Researcher: The target is an addiction module antidote protein from Pseudomonadota: MSESGSSHDSLSPVDLKLLQKAFATGDQAVIVDALGVVARAKGMTAVAQATGVTRKALYIALGEGGNPRFSTLLAVADALGFRLQVAEKK

The starting nanobody, numbered sequentially along its chain, is: QVQLVESGGGLVQAGGSLRLSCAASGSISSFQVMGWYRQAPGKQRELVAVITRYGLTVYADSVEGRSTISSDNAKNTVYLQLSSLKPEDTAVYYCNAIVGGRDGPRWGDTYWGQGTQVTVSS

Predicted complex (target, then binder):
């Protein structure tokens, strides 16, 4: 039906900007919230399948007050199509 | 159950400005993100701007520098200020909200307003 997205399901520019702003805060609640926003936009069922957790567990991990394991964070990053990098704090 | 009601659309000359409002009825405490989308005739609906419950804002490239999204949580209202309007900004503008929080979002728990027309004449 839809031909949206690239062959690699690239992250949209708006979603990338949101994640960049969220991670720059260093605040877990802000970061988890932003991950949840982007994951919902991509489709929670698809993200759950890619990360290997149930859709319900993903909603909890990325919902209000969520505290995902670091391994879950890395799997979510991969599923959403972004990677983490280290930058010097100025 | 939540309703979203947009207002503030209208006819404006190019270079002008409009402020769109989206008032939510019912409980808004669960909203994770609110935003604005637009759809021009014959085109797909596209994102204009979003604001998260923590106040992070992001804009589509087409409106960056010409728009500001803000919220008044006490009134459960989100605003989109559009300036330097161009004829290509002509579209129906829709408010959107995604519910989160204690009740947990359900698959498809997204709310849409009915839209407000913005028409920019040259």
């Amino acid at each position: 039906m839809s031909e949206s997205g690239s062959s690699h399901d690239s992250l949209s520019p708006v979603d990338l900007k949101l994640l960049q702003k969220a991670f720059a805060t260093g605040d877990q609640a802000v970061i988890v919230d932003a991950l949840g926003v982007v994951a919902r936009a991509k489709g929670m069922t698809a993200v759950a399948q890619a990360t290997g957790v149930t859709r319900k567990a993903l909603y909890i991990a990325l919902g209000e007050g969520g505290n995902p394991r670091f391994s879950t964070l890395l799997a979510v990053a991969d599923a959403l199509g972004f990677r983490l990098q280290v930058a010097e704090k100025k | 159950q939540v309703q979203l009601v947009e207002s503030g659309g209208g006819l404006v000359q190019a270079g002008g400005s409009l402020r769109l409002s989206c008032a939510a009825s019912g409980s808004i405490s669960s909203f994770q993100v609110m935003g604005w989308y637009r759809q021009a005739p014959g085109k797909q609906r596209e994102l204009v701007a979003v604001i998260t419950r923590y106040g992070l804002t992001v804009y589509a490239d087409s409106v960056e520098g010409r728009s500001t999204i803000s919220s008044d949580n006490a009134k459960n209202t989100v605003y989109l200020q559009l300036s330097s309007l161009k004829p290509e900004d002509t579209a129906v503008y829709y408010c959107n909200a995604i519910v989160g929080g204690r009740d947990g979002p359900r698959w498809g728990d997204t709310y849409w307003g009915q839209g407000t027309q913005v028409t920019v004449s040259s």

Modeller: All structures and outcomes here are computed rather than measured, so real binding may differ.

Researcher: The first variant combines Y54H, V58Q, I98E and W107N. Binder Y54 rests on target A29, V30 and D33, and V58 on target V14, K17 and L18. I98 grazes target R40, and W107 meets target M44. True or false: this would outperform the starting design.

Modeller: False, it is predicted to underperform, so the start remains the working design. H54 and Q58 add hydrogen bonds to target D33 and K21 respectively, and E98 pairs with target R40. However, N107 leaves target M44, and hydrogen bonds to target R40 and K17 disappear elsewhere. The new polar contacts apparently don't repay those losses.

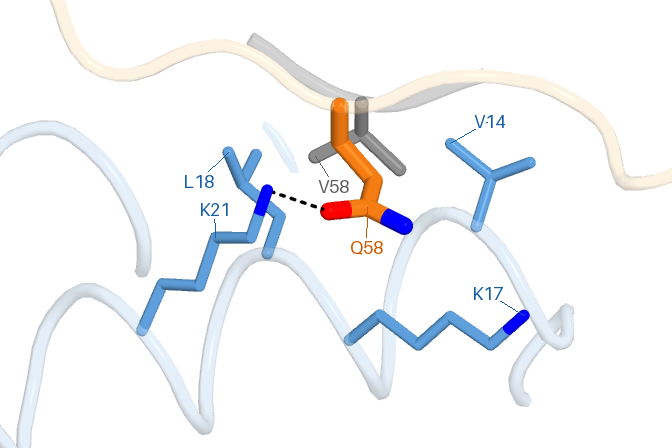
V58Q beside target V14, K17, L18 and K21, with the old side chain gray, the new one orange and target residues blue. Throughout, dashed lines are the polar contacts of just the one model drawn; the text follows the consensus of the predictions, so the two can differ.

Researcher: Do G100P and G101T in CDR3 make it bind better? G100 brushes target R40, while G101 has no stable contact.

Modeller: Yes, predicted binding goes up, and both replacements enter the working design. P100 makes no lasting contact, T101 only skims target R40 and Y59, and binder R53 settles against target D33. The contacts explain little, though replacing flexible glycines may steady the loop.

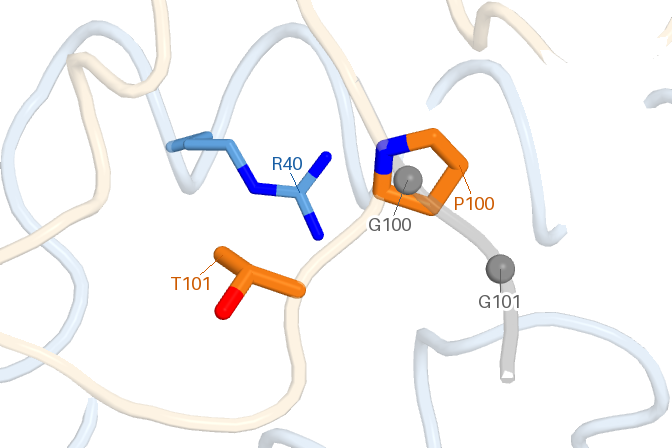
G101T and G100P near target R40, with the old binder laid onto the new pose.

Researcher: Does R53H with R102L improve binding, or is it a liability? Binder R53 forms salt bridges with target D33 and E64, and R102 grazes target Y59.

Modeller: It's a large predicted liability, and is dropped. H53 hardly reaches target D33, L102 has no steady partner, and binder Q32 loses a hydrogen bond to D33. Histidine, shorter and mostly uncharged, probably cannot serve this acidic patch as arginine does.

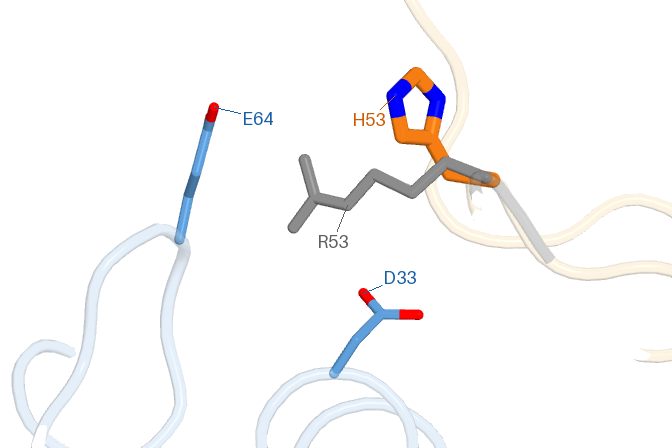
R53H with target D33 and E64.

Researcher: Summarise the binding consequence of I98V with R102N. I98 now lies against target R40, and R102 still brushes target Y59.

Modeller: Essentially unaltered predicted binding, so the working design stays. V98 touches target M1 instead, N102 has no regular contact, and binder V58 gains target K21. Neither original side chain seems essential here.

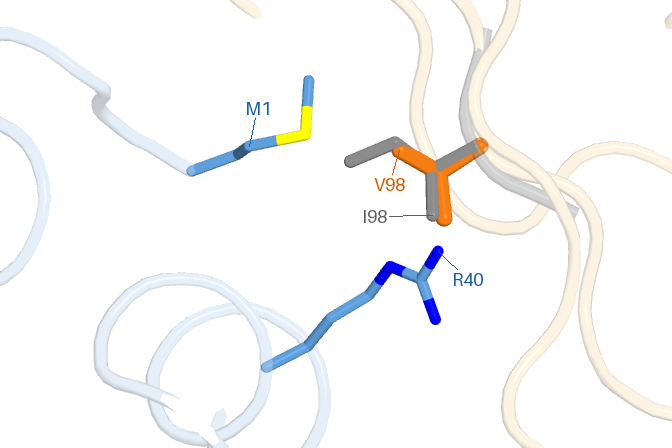
I98V with target M1 and R40.

Researcher: True or false: binder replacements Y59F and G104T would outperform the working design. The binder's Y59 hydrogen-bonds through its backbone to target K17, while G104 skims the target's own Y59.

Modeller: False, the variant is expected to underperform and is set aside. F59 keeps the backbone bond, and T104 holds no contact. These small differences don't explain the decline.

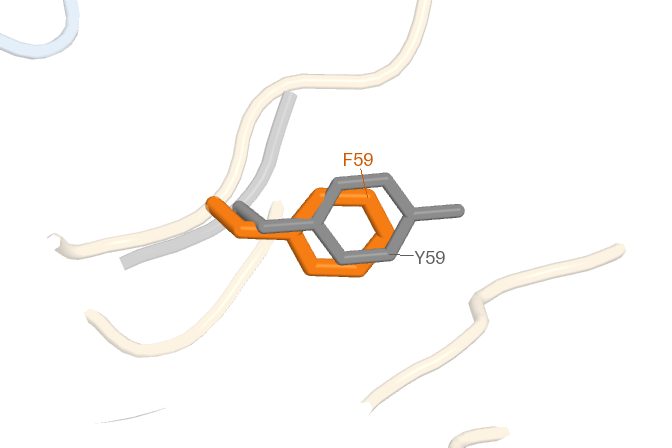
Binder Y59F, with no target residue close enough to draw.

Researcher: Do R102I and W107G make it bind better? R102 lightly touches target Y59, and W107 leans on target R40, M44 and Y59.

Modeller: Yes, modelled binding goes up, and both are kept. I102 still only grazes target Y59, but the G107 backbone hydrogen-bonds to target R40 and Y59. Binder P105 gains backbone-to-backbone bonds with target M44 and T45, and P100 meets target R40. Removing the bulky ring may let the loop's main chain approach the target, though neither replacement is tested alone.

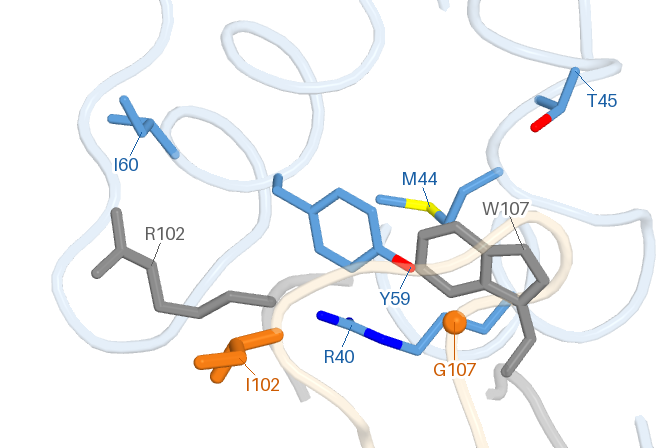
W107G and R102I with target R40, M44, T45, Y59 and I60.

Researcher: Is G104T with D109E an improvement or a liability? The G104 backbone now bonds to target Y59, while D109 has no steady partner.

Modeller: Neither; it's predicted to be neutral and isn't adopted. T104 bonds through its backbone to target R55, and E109 stays unengaged. Gains at target R40 and E64 may offset lost backbone bonds to target Y59.

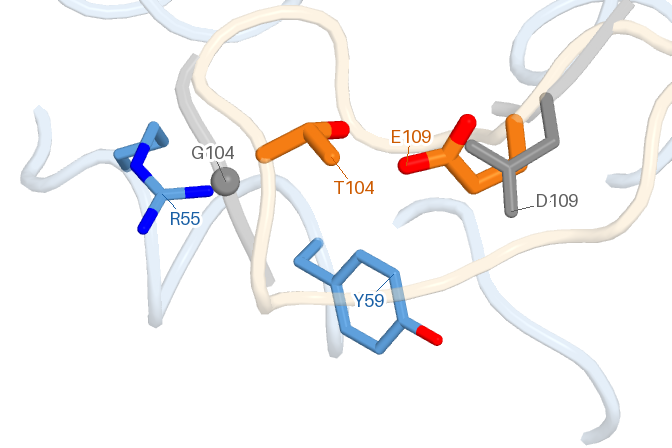
G104T and D109E with target R55 and Y59.

Researcher: Summarise the effect of T101S with I102S. Both existing residues brush target Y59, and T101 also skims target R40.

Modeller: Reduced predicted binding, so neither is kept. The serines hold no contact, binder P100 leaves target R40, and binder D103 and G104 lose their backbone bonds to target Y59. The branched side chains may support the loop's shape despite touching little themselves.

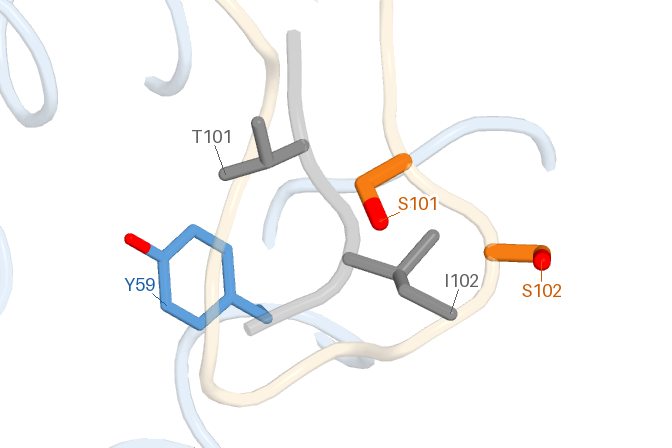
T101S and I102S near target Y59.

Researcher: True or false: V58L with R106K would beat the working design. Binder V58 sits against target V14, K17 and L18, and R106 hydrogen-bonds to the backbone of target A41 and M44.

Modeller: False, it falls short in the prediction and is discarded. Both new residues retain those contacts, but binder T52 leaves target L18, and binder Y59 and E64 lose their links to target K17. The longer leucine may push its neighbours off this helix.

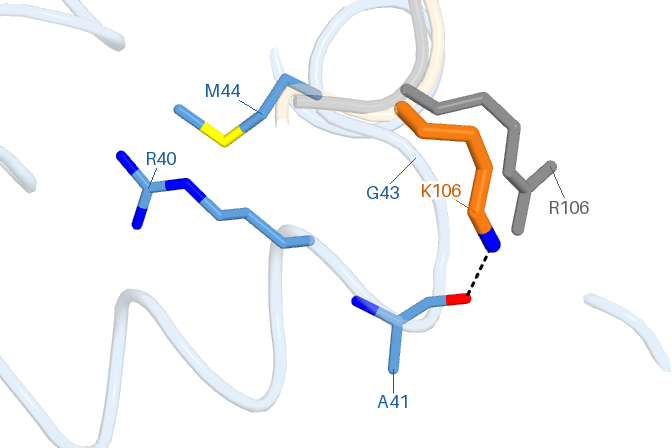
R106K with target R40, A41, G43 and M44.

Researcher: Do G104W and R106Y strengthen binding? G104 has its backbone bond to target Y59, and R106 its bonds to target A41 and M44.

Modeller: No, computed binding stays about the same, and the working design stands. W104 lies on target V37 and R40, while Y106 contacts target M44, R55, L58 and Y59 and bonds to R55's backbone. Meanwhile, binder Q32 and R53 lose interactions with target D33. The added aromatic contact seems to trade against the existing polar grip.

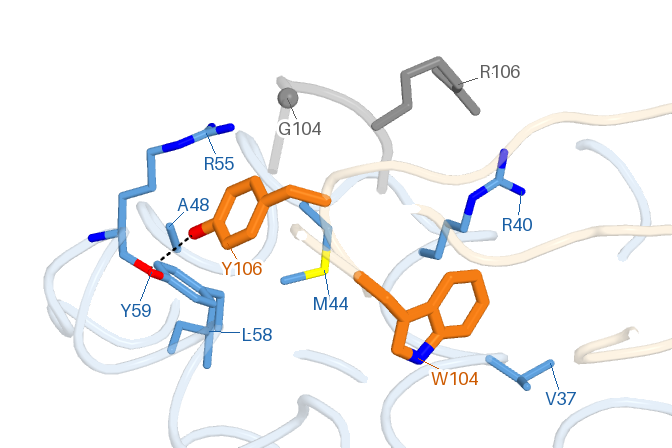
R106Y and G104W near target V37, R40, M44, R55, L58 and Y59, with the old binder laid onto the new pose.

Researcher: Does I102N with P105E help or hurt? I102 grazes target Y59, and P105 pairs its backbone with target M44 and T45.

Modeller: It hurts predicted binding and is left out. N102 rests on target Y59, and E105 gains a hydrogen bond to target T45 and a salt bridge to target R55. Yet the main-chain pairing with target M44 and T45 disappears, suggesting that proline's rigid shape matters more than an added charge pair.

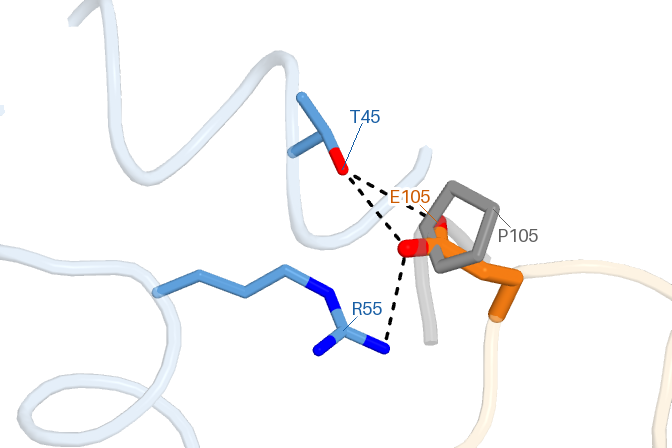
P105E with target T45 and R55.

Researcher: Summarise the consequence of binder replacements T52I and Y59M. T52 touches target L18, and binder Y59 has its backbone bond to target K17.

Modeller: Reduced binding is expected, so the working design is unchanged. Both contacts survive, and binder Q32 even gains a hydrogen bond to target R40. The contacts leave this result unexplained.

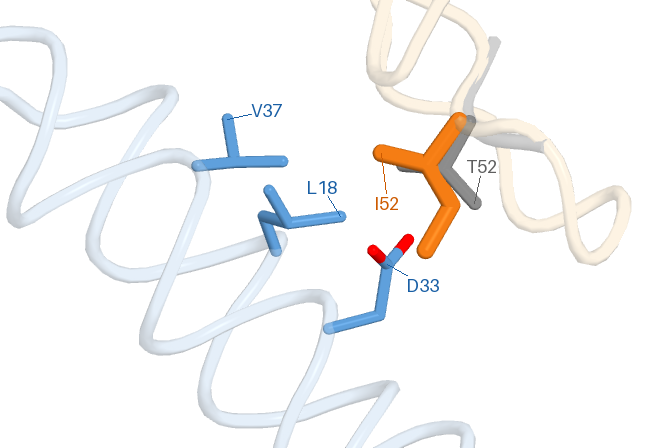
T52I with target L18, D33 and V37.

Researcher: Take T52S, Y54R, G104K and P105H. T52 meets target L18, and Y54 covers target A29, V30 and D33. The G104 backbone bonds to target Y59, and that of P105 to target M44 and T45. True or false: this would outperform the working design.

Modeller: False, it is predicted to do far worse and is dropped. The binder shifts, with S52 only skimming target D33, K104 unengaged and H105 against target K56. R54 forms a salt bridge to target D33 while binder R53 loses its own. Competition between the arginines and lost CDR3 backbone bonds could both contribute.

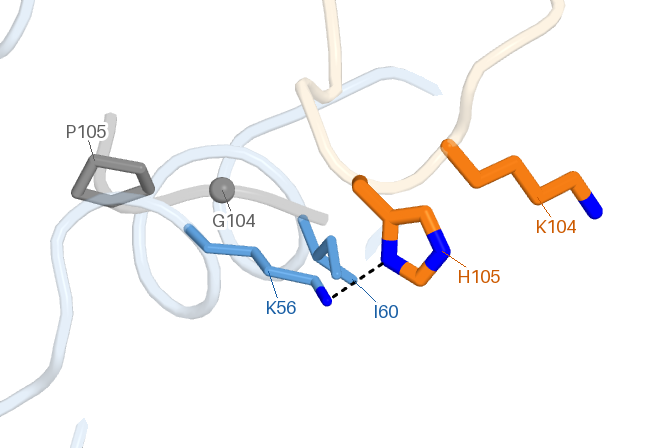
P105H and G104K near target K56 and I60, with the old binder laid onto the new pose.

Researcher: Do P100E and P105W make it bind better? P100 rests on target R40, and P105 pairs with the backbone of target M44 and T45.

Modeller: No, modelled binding is worse, so the prolines stay. E100 forms a salt bridge with target R40 and bonds to target E64's backbone, but sits near that residue's negative charge. W105 lies against target K56 and Y59, with a backbone bond to target R55. The loop loses backbone bonds to target M44, T45 and Y59, probably outweighing those gains.

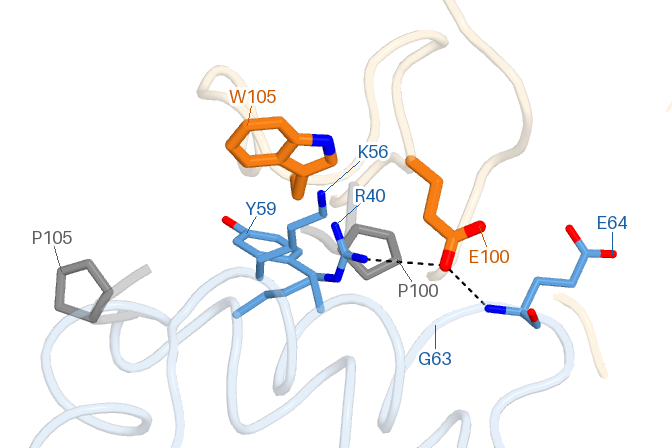
P105W and P100E near target R40, K56, Y59, G63 and E64, with the old binder laid onto the new pose.

Researcher: Consider V58S, G104T, R106S and G108A. Binder V58 contacts target V14, K17 and L18. G104 bonds to target Y59, R106 to target A41 and M44, and G108 has no stable contact. Improvement or liability?

Modeller: It improves predicted binding, and all four join the working design. S58 hydrogen-bonds to target V14's backbone while touching V14 and L18, and binder V50 now reaches V14 too. T104 makes a backbone bond to target R55, S106 keeps the one to target M44, and A108 meets target R40. Since variants with glutamine or leucine at binder position 58 fare worse, a small residue may fit more closely there, but the credit can't be separated.

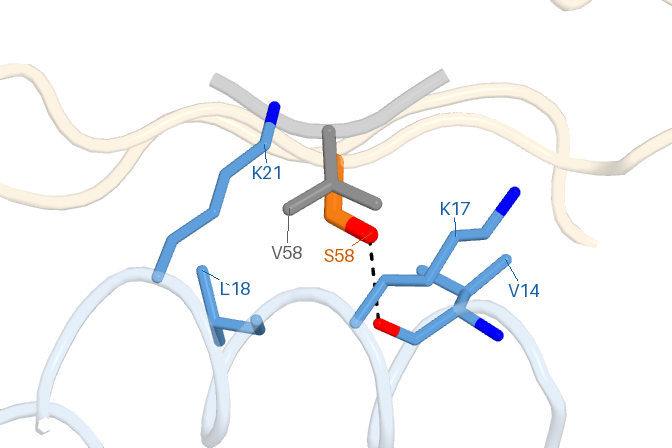
V58S with target V14, K17, L18 and K21.

Researcher: Summarise the effect of Q32V, Y54F, T57R and P100Y. Binder Q32 hydrogen-bonds to target D33 and R40 and touches target V37. Y54 covers target A29, V30 and D33, T57's backbone bonds to target K21, and P100 meets target R40.

Modeller: Greatly reduced predicted binding, so none is kept. F54 and R57 preserve their contacts, and Y100 hydrogen-bonds to target R40. But V32 merely brushes target D33 and V37, and binder I102 loses contacts it now has with target R55, K56 and Y59. Valine's lack of a polar side chain and a disturbed CDR3 are both plausible causes.

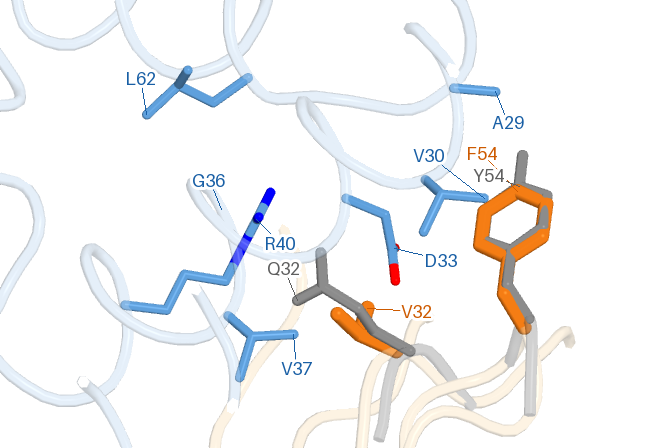
Y54F and Q32V with target A29, V30, D33, G36, V37, R40 and L62.

Researcher: True or false: binder replacements V33M, L56W, Y59M and G107A would beat the working design. V33 touches target V37, and L56 nestles among target L18, K21, A22 and V30. The backbones of binder Y59 and G107 bond to target K17 and R40 respectively.

Modeller: False, the variant is computed to fall far behind and is rejected. M33 and M59 keep their contacts, but W56 exchanges target L18 for T25, A107 disengages, and the pose moves. The larger side chains may crowd snug sites, particularly at binder positions 56 and 107.

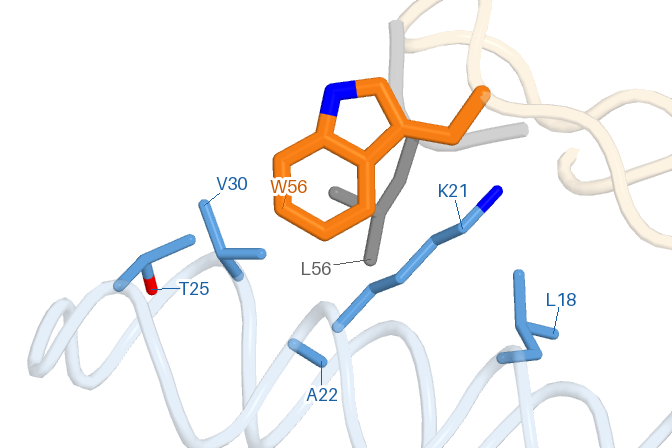
L56W with target L18, K21, A22, T25 and V30.

Researcher: Do R53N and P100G make it bind better? R53 has salt bridges to target D33 and E64, and P100 lies against target R40.

Modeller: No, it is predicted to bind worse, so the working design holds. N53 hydrogen-bonds to target D33, and G100's backbone to target R40. The binder repositions, bringing its T52 to target D33, A34 and V37 while its Q32 and V33 lose contacts. Neutral hydrogen bonds seem a poor substitute for the salt bridges, and glycine may loosen the loop.

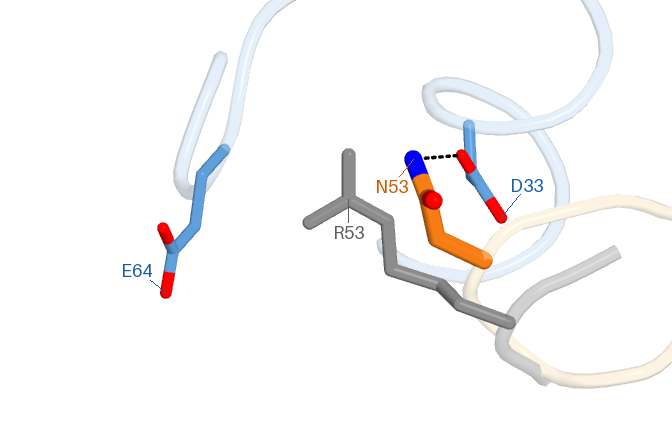
R53N with target D33 and E64.

Researcher: Do Q32L, T52I, R53N and Y54N improve binding, or are they a liability? Q32 bonds to target D33 and R40, T52 touches target L18, R53 pairs with target D33 and E64, and Y54 covers target A29, V30 and D33.

Modeller: They're a predicted liability and aren't adopted. L32 lies against target D33, V37 and R40 without hydrogen bonds, I52 stays on target L18, and N53 has no steady partner. N54 touches target V30 and bonds to target D33, probably too little to replace the lost polar network.

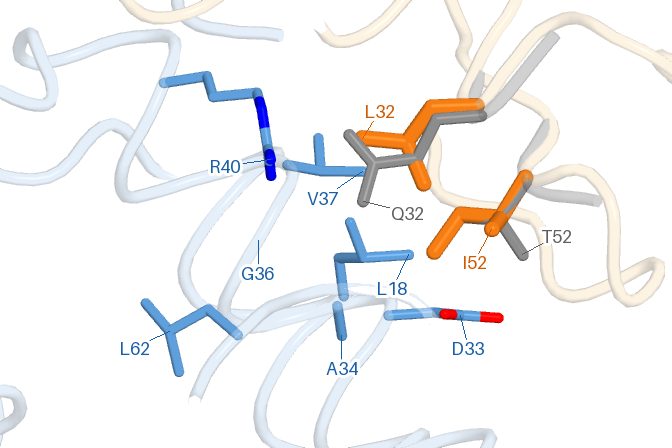
Q32L and T52I with target L18, D33, A34, G36, V37, R40 and L62.

Researcher: Which design comes out best overall?

Modeller: The one carrying V58S, G100P, G101T, R102I, G104T, R106S, W107G and G108A. It is predicted to bind far better than the start, with a confidently modelled interface: QVQLVESGGGLVQAGGSLRLSCAASGSISSFQVMGWYRQAPGKQRELVAVITRYGLTSYADSVEGRSTISSDNAKNTVYLQLSSLKPEDTAVYYCNAIVPTIDTPSGADTYWGQGTQVTVSS

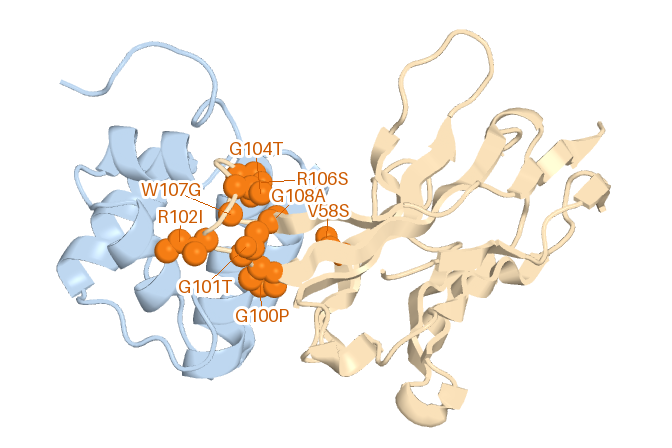
The whole final complex, with the target pale blue, the binder pale orange and side chains that differ from the start as orange spheres.

Researcher: What does this target want from a binder?

Modeller: Every variant combines replacements, so preferences at single positions are inferences. Around target D33, the predictions favor polar partners: glutamine at binder position 32, also bonding to target R40, and arginine at 53, also reaching target E64.

Over target V14, L18, A22, V30 and V37, they favor keeping the close fit of binder V33, L47, V50, T52, Y54 and L56, with a small residue such as serine at 58. Target K17 is held by the binder's acidic D61 and E64 and the backbone of its Y59, where tyrosine is preferred for reasons the contacts don't reveal.

In CDR3, they favor a loop that offers its backbone to target R40, M44, T45 and R55. That means prolines at binder positions 100 and 105, isoleucine at 102 against target K56 and Y59, and glycine at 107, while 104 and 106 tolerate more variety.

The predictions argue against removing the charge at binder position 53, adding bulk at 56, 58 or 107, and giving up the loop's backbone bonds for a new salt bridge or aromatic contact.